The target is precorrin-2 C(20)-methyltransferase from Minwuia, an enzyme of the kind used in vitamin B12 synthesis.

Target sequence, possibly a single domain: MVGGETVTGRLYGVGVGPGDPDLMTFRAHHVIAACRAVAFIEADGRPSRARRTADPAVPVGVEELPIALPMRPDPELAGDAYDAAAARIECCLAREMDVAVLCEGDPLLYGSFIQLMERLAGHCEIEIVPGLPSVVAAAAAARLPLVRRDEVLTLIPATLTEPELAARLAVADCAAILKTGRHLDKVRRALSEAGMLADAVAVLEASMPAEKIVPLAAWTDETLPYFALIVAHRSSLK

The starting design is a 79-residue minibinder: GLEEAIEALEAIQRNFEFNEDDIEPLKEIIAVLAARIAELRAAGDPDLEEELKVLEKRLKNAEFMLKSFLLEREFRRNQ

The predicted pose of the binder on its target:
Amino acid sequence: MVGGETVTGRLYGVGVGPGDPDLMTFRAHHVIAACRAVAFIEADGRPSRARRTADPAVPVGVEELPIALPMRPDPELAGDAYDAAAARIECCLAREMDVAVLCEGDPLLYGSFIQLMERLAGHCEIEIVPGLPSVVAAAAAARLPLVRRDEVLTLIPATLTEPELAARLAVADCAAILKTGRHLDKVRRALSEAGMLADAVAVLEASMPAEKIVPLAAWTDETLPYFALIVAHRSSLK
Amino acid sequence: GLEEAIEALEAIQRNFEFNEDDIEPLKEIIAVLAARIAELRAAGDPDLEEELKVLEKRLKNAEFMLKSFLLEREFRRNQ
């Protein structure tokens, strides 16, 4: 805890949307352009997609705060990285610098910003700038309505166990499955068990020039790119 | 000149809010940045590579800001 008092700089959790800078909100652009520091996650040694998306809005001379996260599923190592990141951010805030944390999609939808917000709550003023979630971009890319009338949209992380995935898919009208990556075989089995595999499409690089929509049943590789989404709308729904 | 264009761009960034009167200055800033970038690319001087990178970044900032202002002006005119 730095000083025990609220610092003067403001922290912004800024959703930059799904990849295309033209899908950033005007407010995201305004906040990023005005901040003197930008922070962003670099997981598994990979460059930040959020930083790339926001690049046209990031001014020359801004202080950049990359947050390196380990790929390994070790909560203690991730926690240490977030603790260190929160401390670096608080130091900037104490120097009266506003800090924008650049978040892929939206800051509060499965986002790493939540970890920083929890650590910095009570230490600074925090503002959230929402961003276009990747599921919305994926639906637009595929030209697939997500839900109609009384249908329910279910957002599901692929990191759930196979039984949990299957249970949620069994009652879903439309499911959007996130974080598939290496979990592809598990996701395929859960979709098949729920009778939805034939309805599933993978949307790669939604909103970007490399955007690609592929029926999941026809996908032959053993993995799906980490940022790809699977959207499945049950064919016989009401 | 170039220094004046850079100062003007930074001022618009710092006070970032839509102002239709910034549209023509942004176009002028872009023209000045683009001209200097073209000179540096043609020269190919490795001693100027860092200046080139910084100017390319400033041009990207200015073009994105101009695009945003043009879209907002069009939106307001259609209200």
């Amino acid at each position: 805890m730095v000083g025990g008092e609220t610092v003067t700089g403001r922290l912004y959790g800024v959703g930059v949307g799904p990849g295309d800078p033209d899908l950033m909100t005007f407010r995201a652009h305004h906040v990023i352009a005005a901040c003197r520091a930008v922070a962003f996650i670099e997981a598994d040694g990979r460059p930040s997609r959020a930083r790339r998306t926001a690049d046209p809005a990031v001014p020359v001379g801004v202080e950049e705060l990359p947050i390196a996260l380990p790929m390994r599923p070790d909560p203690e190592l991730a926690g240490d990285a977030y603790d260190a990141a929160a401390a670096r951010i608080e130091c900037c805030l104490a120097r009266e610098m506003d800090v924008a944390v650049l978040c892929e999609g939206d800051p509060l939808l499965y986002g790493s910003f939540i970890q920083l917000m929890e650590r910095l709550a009570g230490h600074c003023e925090i503002e959230i700038v929402p961003g276009l979630p990747s599921v919305v971009a994926a639906a637009a890319a595929a030209r697939l309505p997500l839900v109609r009338r009384d249908e329910v949209l279910t957002l599901i992380p692929a990191t759930l166990t196979e039984p949990e995935l299957a249970a949620r898919l069994a009652v879903a009208d439309c499911a959007a499955i996130l974080k598939t990556g290496r979990h592809l075989d598990k996701v395929r089995r859960a979709l098949s068990e729920a009778g939805m595999l034939a309805d599933a499409v993978a949307v790669l690089e939604a909103s970007m020039p490399a955007e690609k929509i592929v029926p999941l049943a026809a996908w032959t590789d053993e993995t799906l790119p980490y940022f790809a989404l699977i959207v499945a709308h049950r064919s016989s729904l009401k | 000149g170039l220094e004046e264009a850079i100062e003007a761009l930074e001022a618009i960034q710092r006070n970032f809010e839509f102002n239709e009167d910034d549209i023509e200055p942004l176009k002028e800033i872009i023209a000045v940045l683009a001209a200097r970038i073209a000179e540096l690319r043609a020269a190919g001087d490795p001693d100027l590579e860092e200046e080139l990178k910084v100017l390319e970044k400033r041009l990207k900032n200015a073009e994105f800001m101009l695009k945003s202002f043009l879209l907002e002006r069009e939106f307001r005119r259609n209200q």

The site on the target includes a helical stretch from Pro21 to Ala34 and a neighboring segment from Asp55 to Val60. The binder meets it mainly with its third helix, assisted by a loop carrying Phe16. All structures and binding outcomes here are predictions, with no experiment behind them. Each design is made from, and compared with, the current lead, initially the starting design.

Should Lys57 be changed to Met and Arg58 to Ser, recognition of the target is predicted to deteriorate. No reliable bound arrangement emerges. Binder Lys57 forms a salt bridge with target Asp55 and hydrogen bonds to the backbone of Asp55 and Val58, which methionine cannot reproduce. Serine also offers less surface than arginine to target Val60, so either change could be responsible.

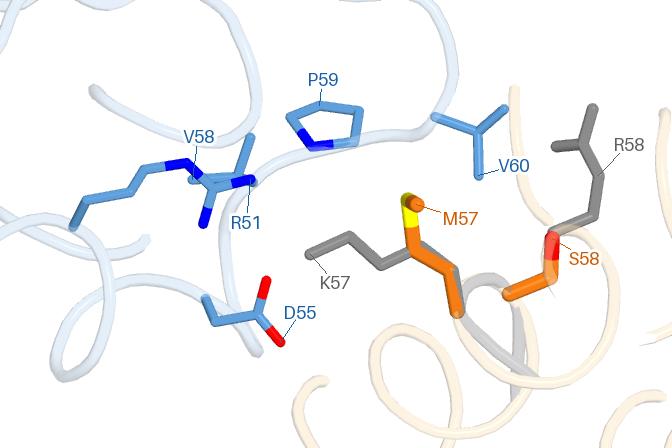
Lys57 to Met and Arg58 to Ser, overlaid on the earlier pose near target Asp55, Val58 and Val60, with old side chains gray, new ones orange and target residues blue. The close-ups each come from a single predicted structure, whose polar contacts are dashed; a bond that most other predictions lack is treated as absent in the text.

Bearing Arg58 to Lys and Phe64 to Met, the binder is predicted to bind less strongly. Its placement is again uncertain. In the lead, Phe64 lies against target Pro21, Met24, His29, Pro56 and Ala57, bridging both halves of the site. Flexible methionine may fill this space poorly, although the lysine could contribute too.

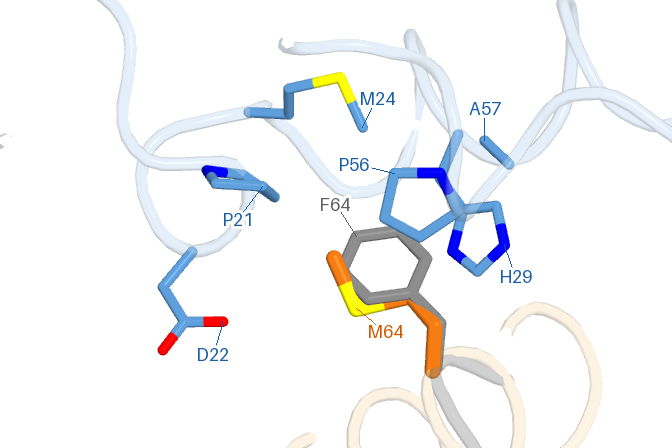
Phe64 to Met, overlaid on the earlier pose among target Pro21, Met24, His29 and Pro56.

Changing Arg58 to Tyr and Lys67 to Met has little effect on predicted binding. Tyrosine keeps the contact with target Val60, while methionine gives up the salt bridge to target Asp22. A gain and a loss may be cancelling. The starting design remains the lead.

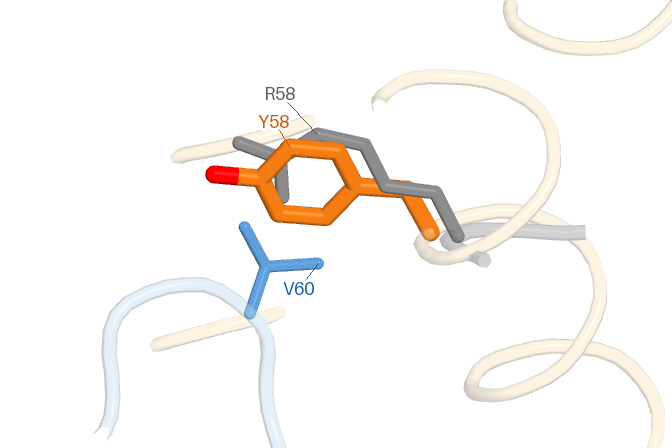
Arg58 to Tyr beside target Val60.

Should Arg58 to Tyr be combined with Lys60 to Gln, predicted recognition improves greatly. The tyrosine ring rests on target Val60, a suitably nonpolar partner. Gln60 replaces a salt bridge to target Asp55 with a hydrogen bond and still touches Pro56. Elsewhere, binder Gln13 reaches target Ala33, Phe16 reaches Tyr12, and Glu72 hydrogen bonds to His30. The credit belongs to the pair, and this design becomes the current lead.

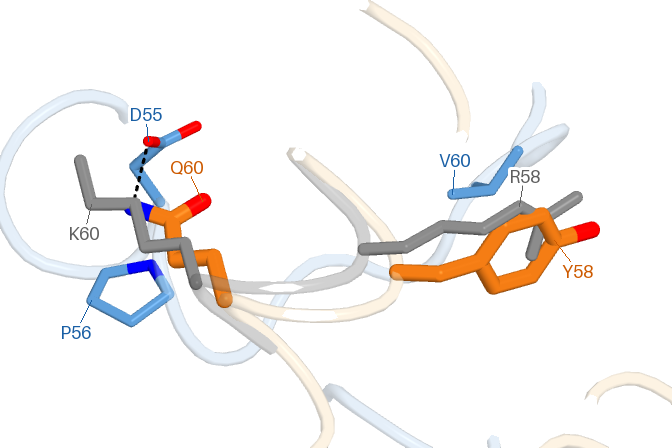
Lys60 to Gln and Arg58 to Tyr with target Asp55, Pro56 and Val60.

With Phe69 to Tyr and Leu71 to Lys, the binder has roughly unchanged predicted strength. Tyr69 lies against target Phe26 and His30 and hydrogen bonds to the histidine, while binder Glu72 loses its own bond there. Lys71 exchanges contact with Phe26 for a salt bridge to target Asp22. These trades appear to balance, and neither change is kept.

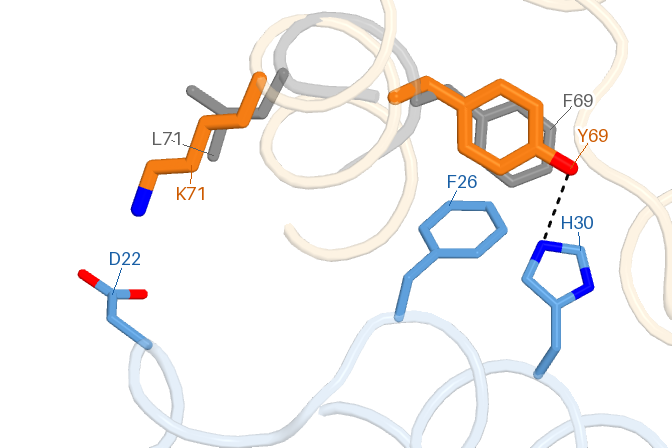
Phe69 to Tyr and Leu71 to Lys near target Asp22, Phe26 and His30.

Changing Phe18 to Leu and Tyr58 back to Arg sharply weakens predicted binding. Leu18 gains contact with target Phe26, and arginine still reaches Val60. However, binder Gln13 leaves target Ala33, and Phe16 leaves Tyr12 and Val31 for His30. The result is consistent with a preference for tyrosine at position 58, without isolating it.

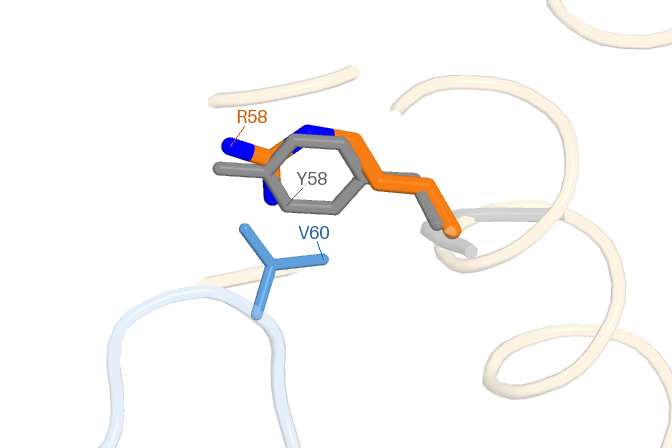
Tyr58 to Arg beside target Val60.

Should Gln13 become Thr and Glu72 become Phe, recognition is expected to deteriorate markedly. The new side chains retain contact with target Ala33 and Phe26, respectively, but phenylalanine cannot make glutamate's hydrogen bond to His30. Binder Phe16 also slips away from target Tyr12, Val31 and Ala34. Both losses may matter.

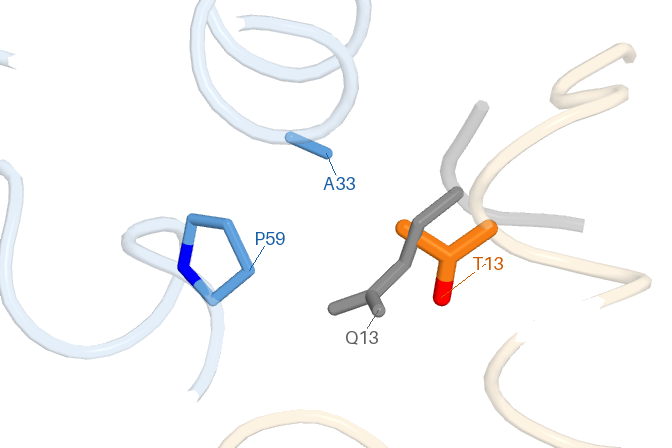
Gln13 to Thr near target Ala33 and Pro59.

Bearing Tyr58 to Phe and Met65 to Ala, the binder is modelled to bind less strongly. Phenylalanine still covers target Val60, but alanine only grazes target His29, on which methionine rested. That lost packing is a plausible cause. Binder Phe16 also loses target Tyr12, and Glu72 loses its bond to His30.

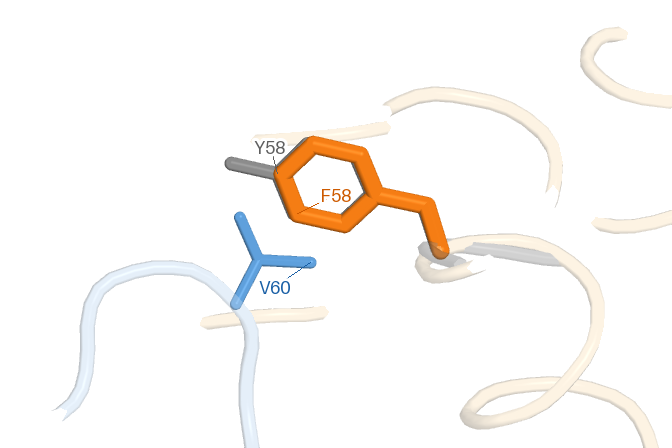
Tyr58 to Phe beside target Val60.

Changing Gln13 to Tyr and Phe64 to Leu greatly weakens predicted binding. No dependable pose results. Leucine lacks the broad ring that spans target Pro21, His29 and Pro56, and tyrosine may crowd target Ala33.

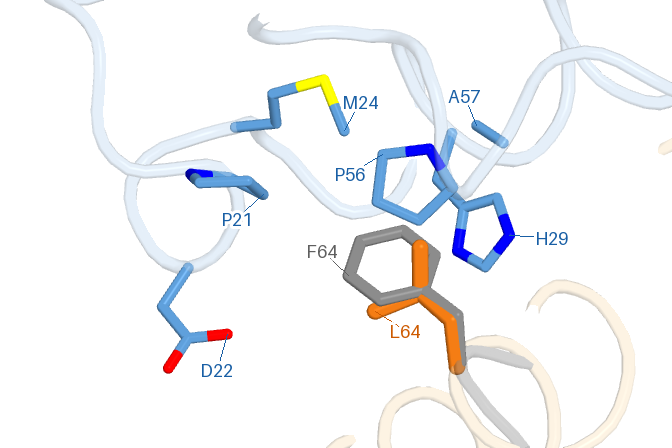
Phe64 to Leu, overlaid on the earlier pose among target Pro21, Met24, His29 and Pro56.

Should Arg14 become Lys and Phe69 become Tyr, predicted recognition deteriorates. Lysine, like arginine, only brushes target Ala34. Tyr69 touches target His30, this time without a hydrogen bond, and binder Glu72 again loses its bond, perhaps leaving the histidine less well partnered. Binder Leu71 also loses target Phe26, and Phe16 loses Tyr12.

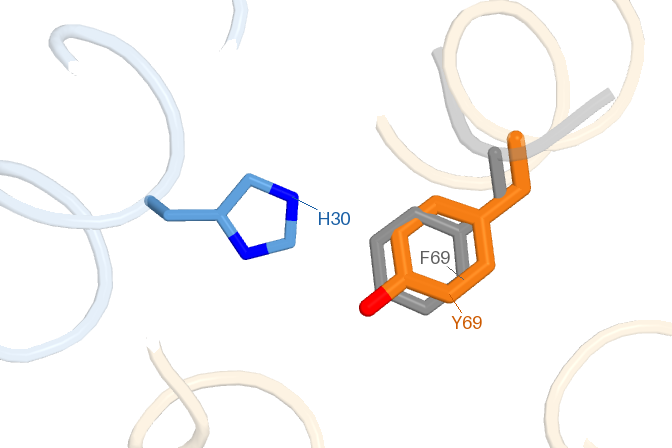
Phe69 to Tyr beside target His30.

Carrying Arg14 to Phe and Leu71 to Trp, the binder is predicted to bind far less strongly. The complex cannot be modelled with confidence. Tryptophan may be too bulky beside target Phe26, while the slight contact of Arg14 with target Ala34 explains little.

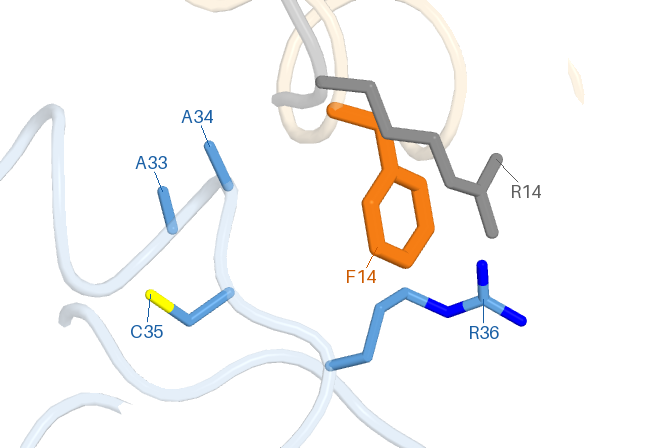
Arg14 to Phe near target Ala33, Ala34 and Arg36.

Changing Tyr58 to Phe and Leu71 to Glu severely weakens predicted binding. The binder has no well-defined position. The pair removes a hydroxyl near target Val60 and puts a charge near Phe26, but the lead's contacts do not show which matters.

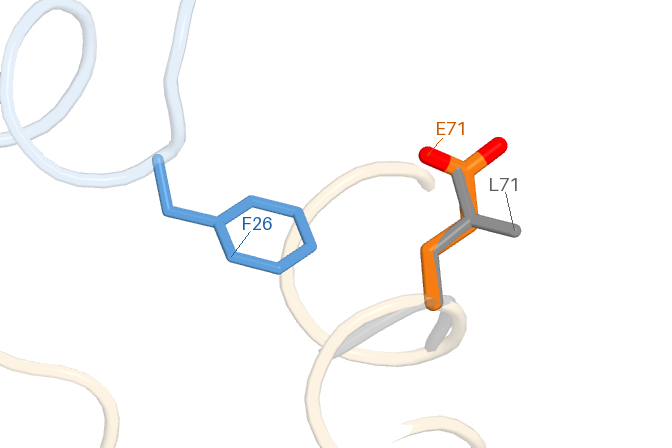
Leu71 to Glu, overlaid on the earlier pose beside target Phe26.

Should Gln13 become His and Arg14 become Tyr, recognition is predicted to fall steeply. No trustworthy placement emerges. Two rings replace flexible side chains facing target Ala33 and Ala34, and may fit this edge of the site poorly.

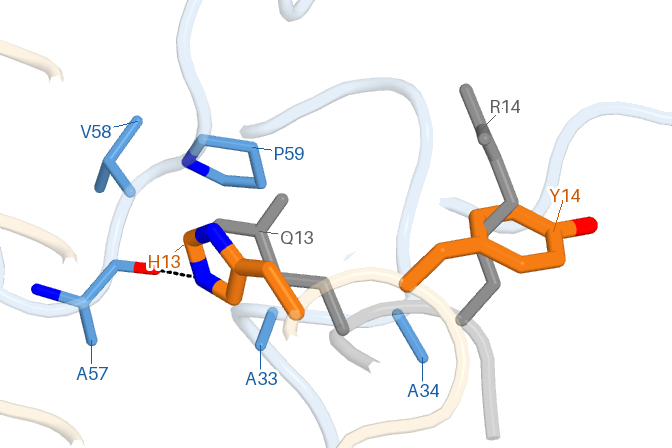
Gln13 to His and Arg14 to Tyr near target Ala33, Ala34 and Pro59.

With Phe64 to Leu and Leu71 to Ala, the binder is expected to bind much less strongly. Its pose is uncertain. Both changes shrink nonpolar side chains, probably reducing packing around target Pro21, His29 and Phe26.

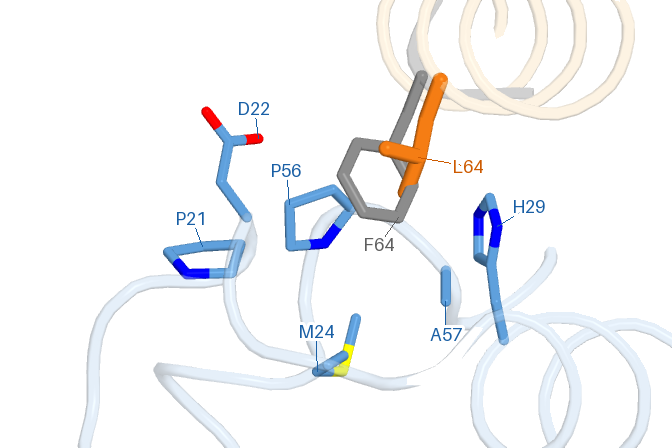
Phe64 to Leu among target Pro21, Met24, His29 and Pro56.

Changing Phe16 to Met and Ser68 to Val improves predicted binding. Methionine keeps the contacts with target Tyr12, Val31 and Ala34 and adds His30, perhaps because a flexible chain can reach all four. Valine gives up serine's hydrogen bond to target His29 but nestles against both His29 and Phe26. The broader packing seems to outweigh the lost bond, and the current lead now includes both changes.

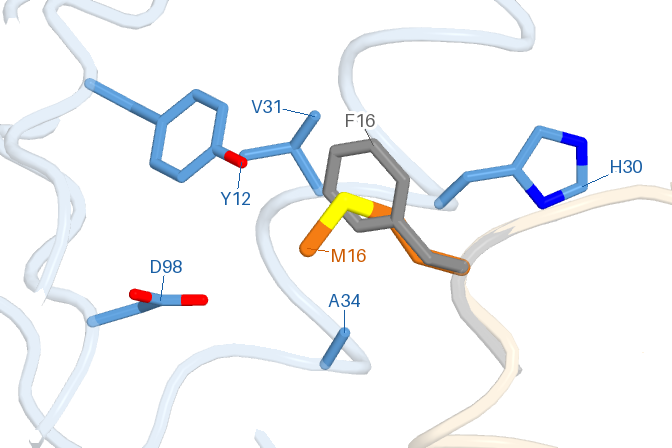
Phe16 to Met among target Tyr12, His30, Val31 and Ala34.

Should Asn61 become Tyr and Phe64 become Asn, predicted recognition deteriorates sharply. No convincing complex forms in the model. Asn61 hydrogen bonds to the backbone of target Pro56 and Val58, a geometry tyrosine is unlikely to match. Small, polar asparagine is likewise a poor substitute for the packing of Phe64.

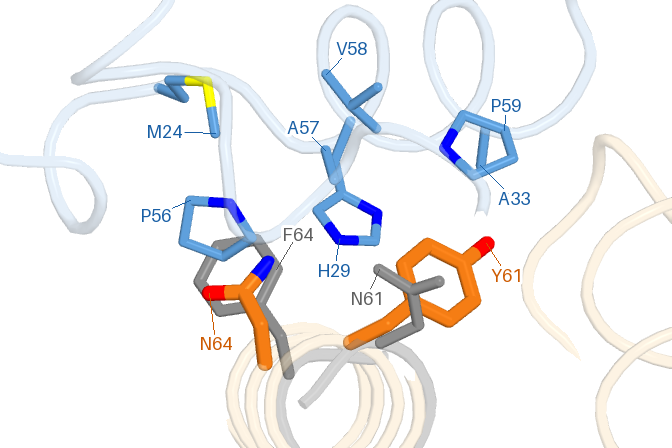
Asn61 to Tyr and Phe64 to Asn near target His29, Pro56 and Val58.

Bearing Gln13 to Leu and Met65 to Leu, the binder is computed to bind far less strongly. Its placement is unresolved. Branched leucines may fit less well against target Ala33 and His29, though the earlier contacts hardly explain so large a loss.

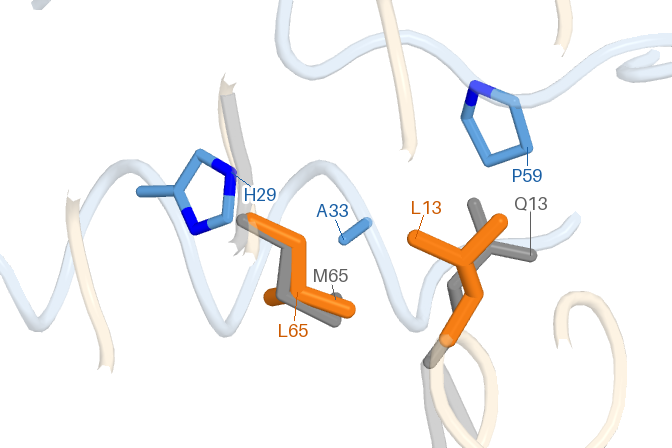
Gln13 to Leu and Met65 to Leu near target His29, Ala33 and Pro59.

Changing Gln60 to Ile and Leu71 to Glu improves predicted binding. Isoleucine loses the hydrogen bond to target Asp55 but keeps contact with Pro56, whose nonpolar ring should suit it. Glu71 still touches target Phe26, presumably through its methylene groups. The same glutamate appeared in a much poorer design, so its effect either depends on context or is outweighed by the accompanying change. Both changes enter the lead.

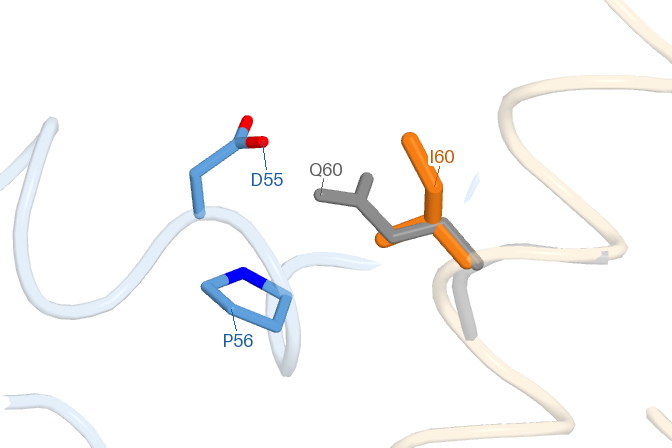
Gln60 to Ile beside target Asp55 and Pro56.

This design is the best overall, with a confidently modelled interface and far better predicted binding than the start. It carries Phe16 to Met, Arg58 to Tyr, Lys60 to Ile, Ser68 to Val and Leu71 to Glu.

Its sequence is: GLEEAIEALEAIQRNMEFNEDDIEPLKEIIAVLAARIAELRAAGDPDLEEELKVLEKYLINAEFMLKVFLEEREFRRNQ

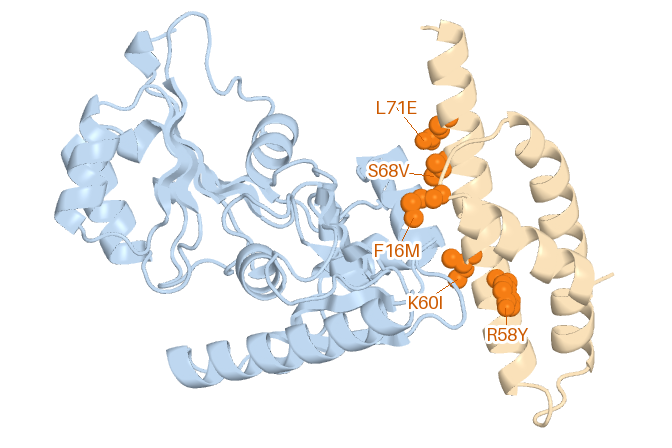
The whole final complex, with the target pale blue, the binder pale orange and side chains that differ from the start as orange spheres.

Because every design changes two residues, the preferences of individual positions are inferences. The predictions favor an aromatic Phe64 on the binder, spanning target Pro21, Met24, His29 and Pro56. Around it they favor nonpolar packing: Tyr58 on target Val60, Ile60 on Pro56, Met65 on His29, Val68 on Phe26 and His29, and flexible Met16 among Tyr12, His30, Val31 and Ala34.

They also favor keeping the binder's polar anchors: Lys57 and Asn61 on the target's Asp55 to Val58 segment, Glu72 on His30, and perhaps Lys67 on Asp22. Position 71 accepts leucine, lysine or glutamate in some settings. The changes to avoid, on this evidence, are replacing Phe64 or Gln13, placing rings at position 14, and shortening or branching Met65, since every design containing one of them is predicted to bind less well.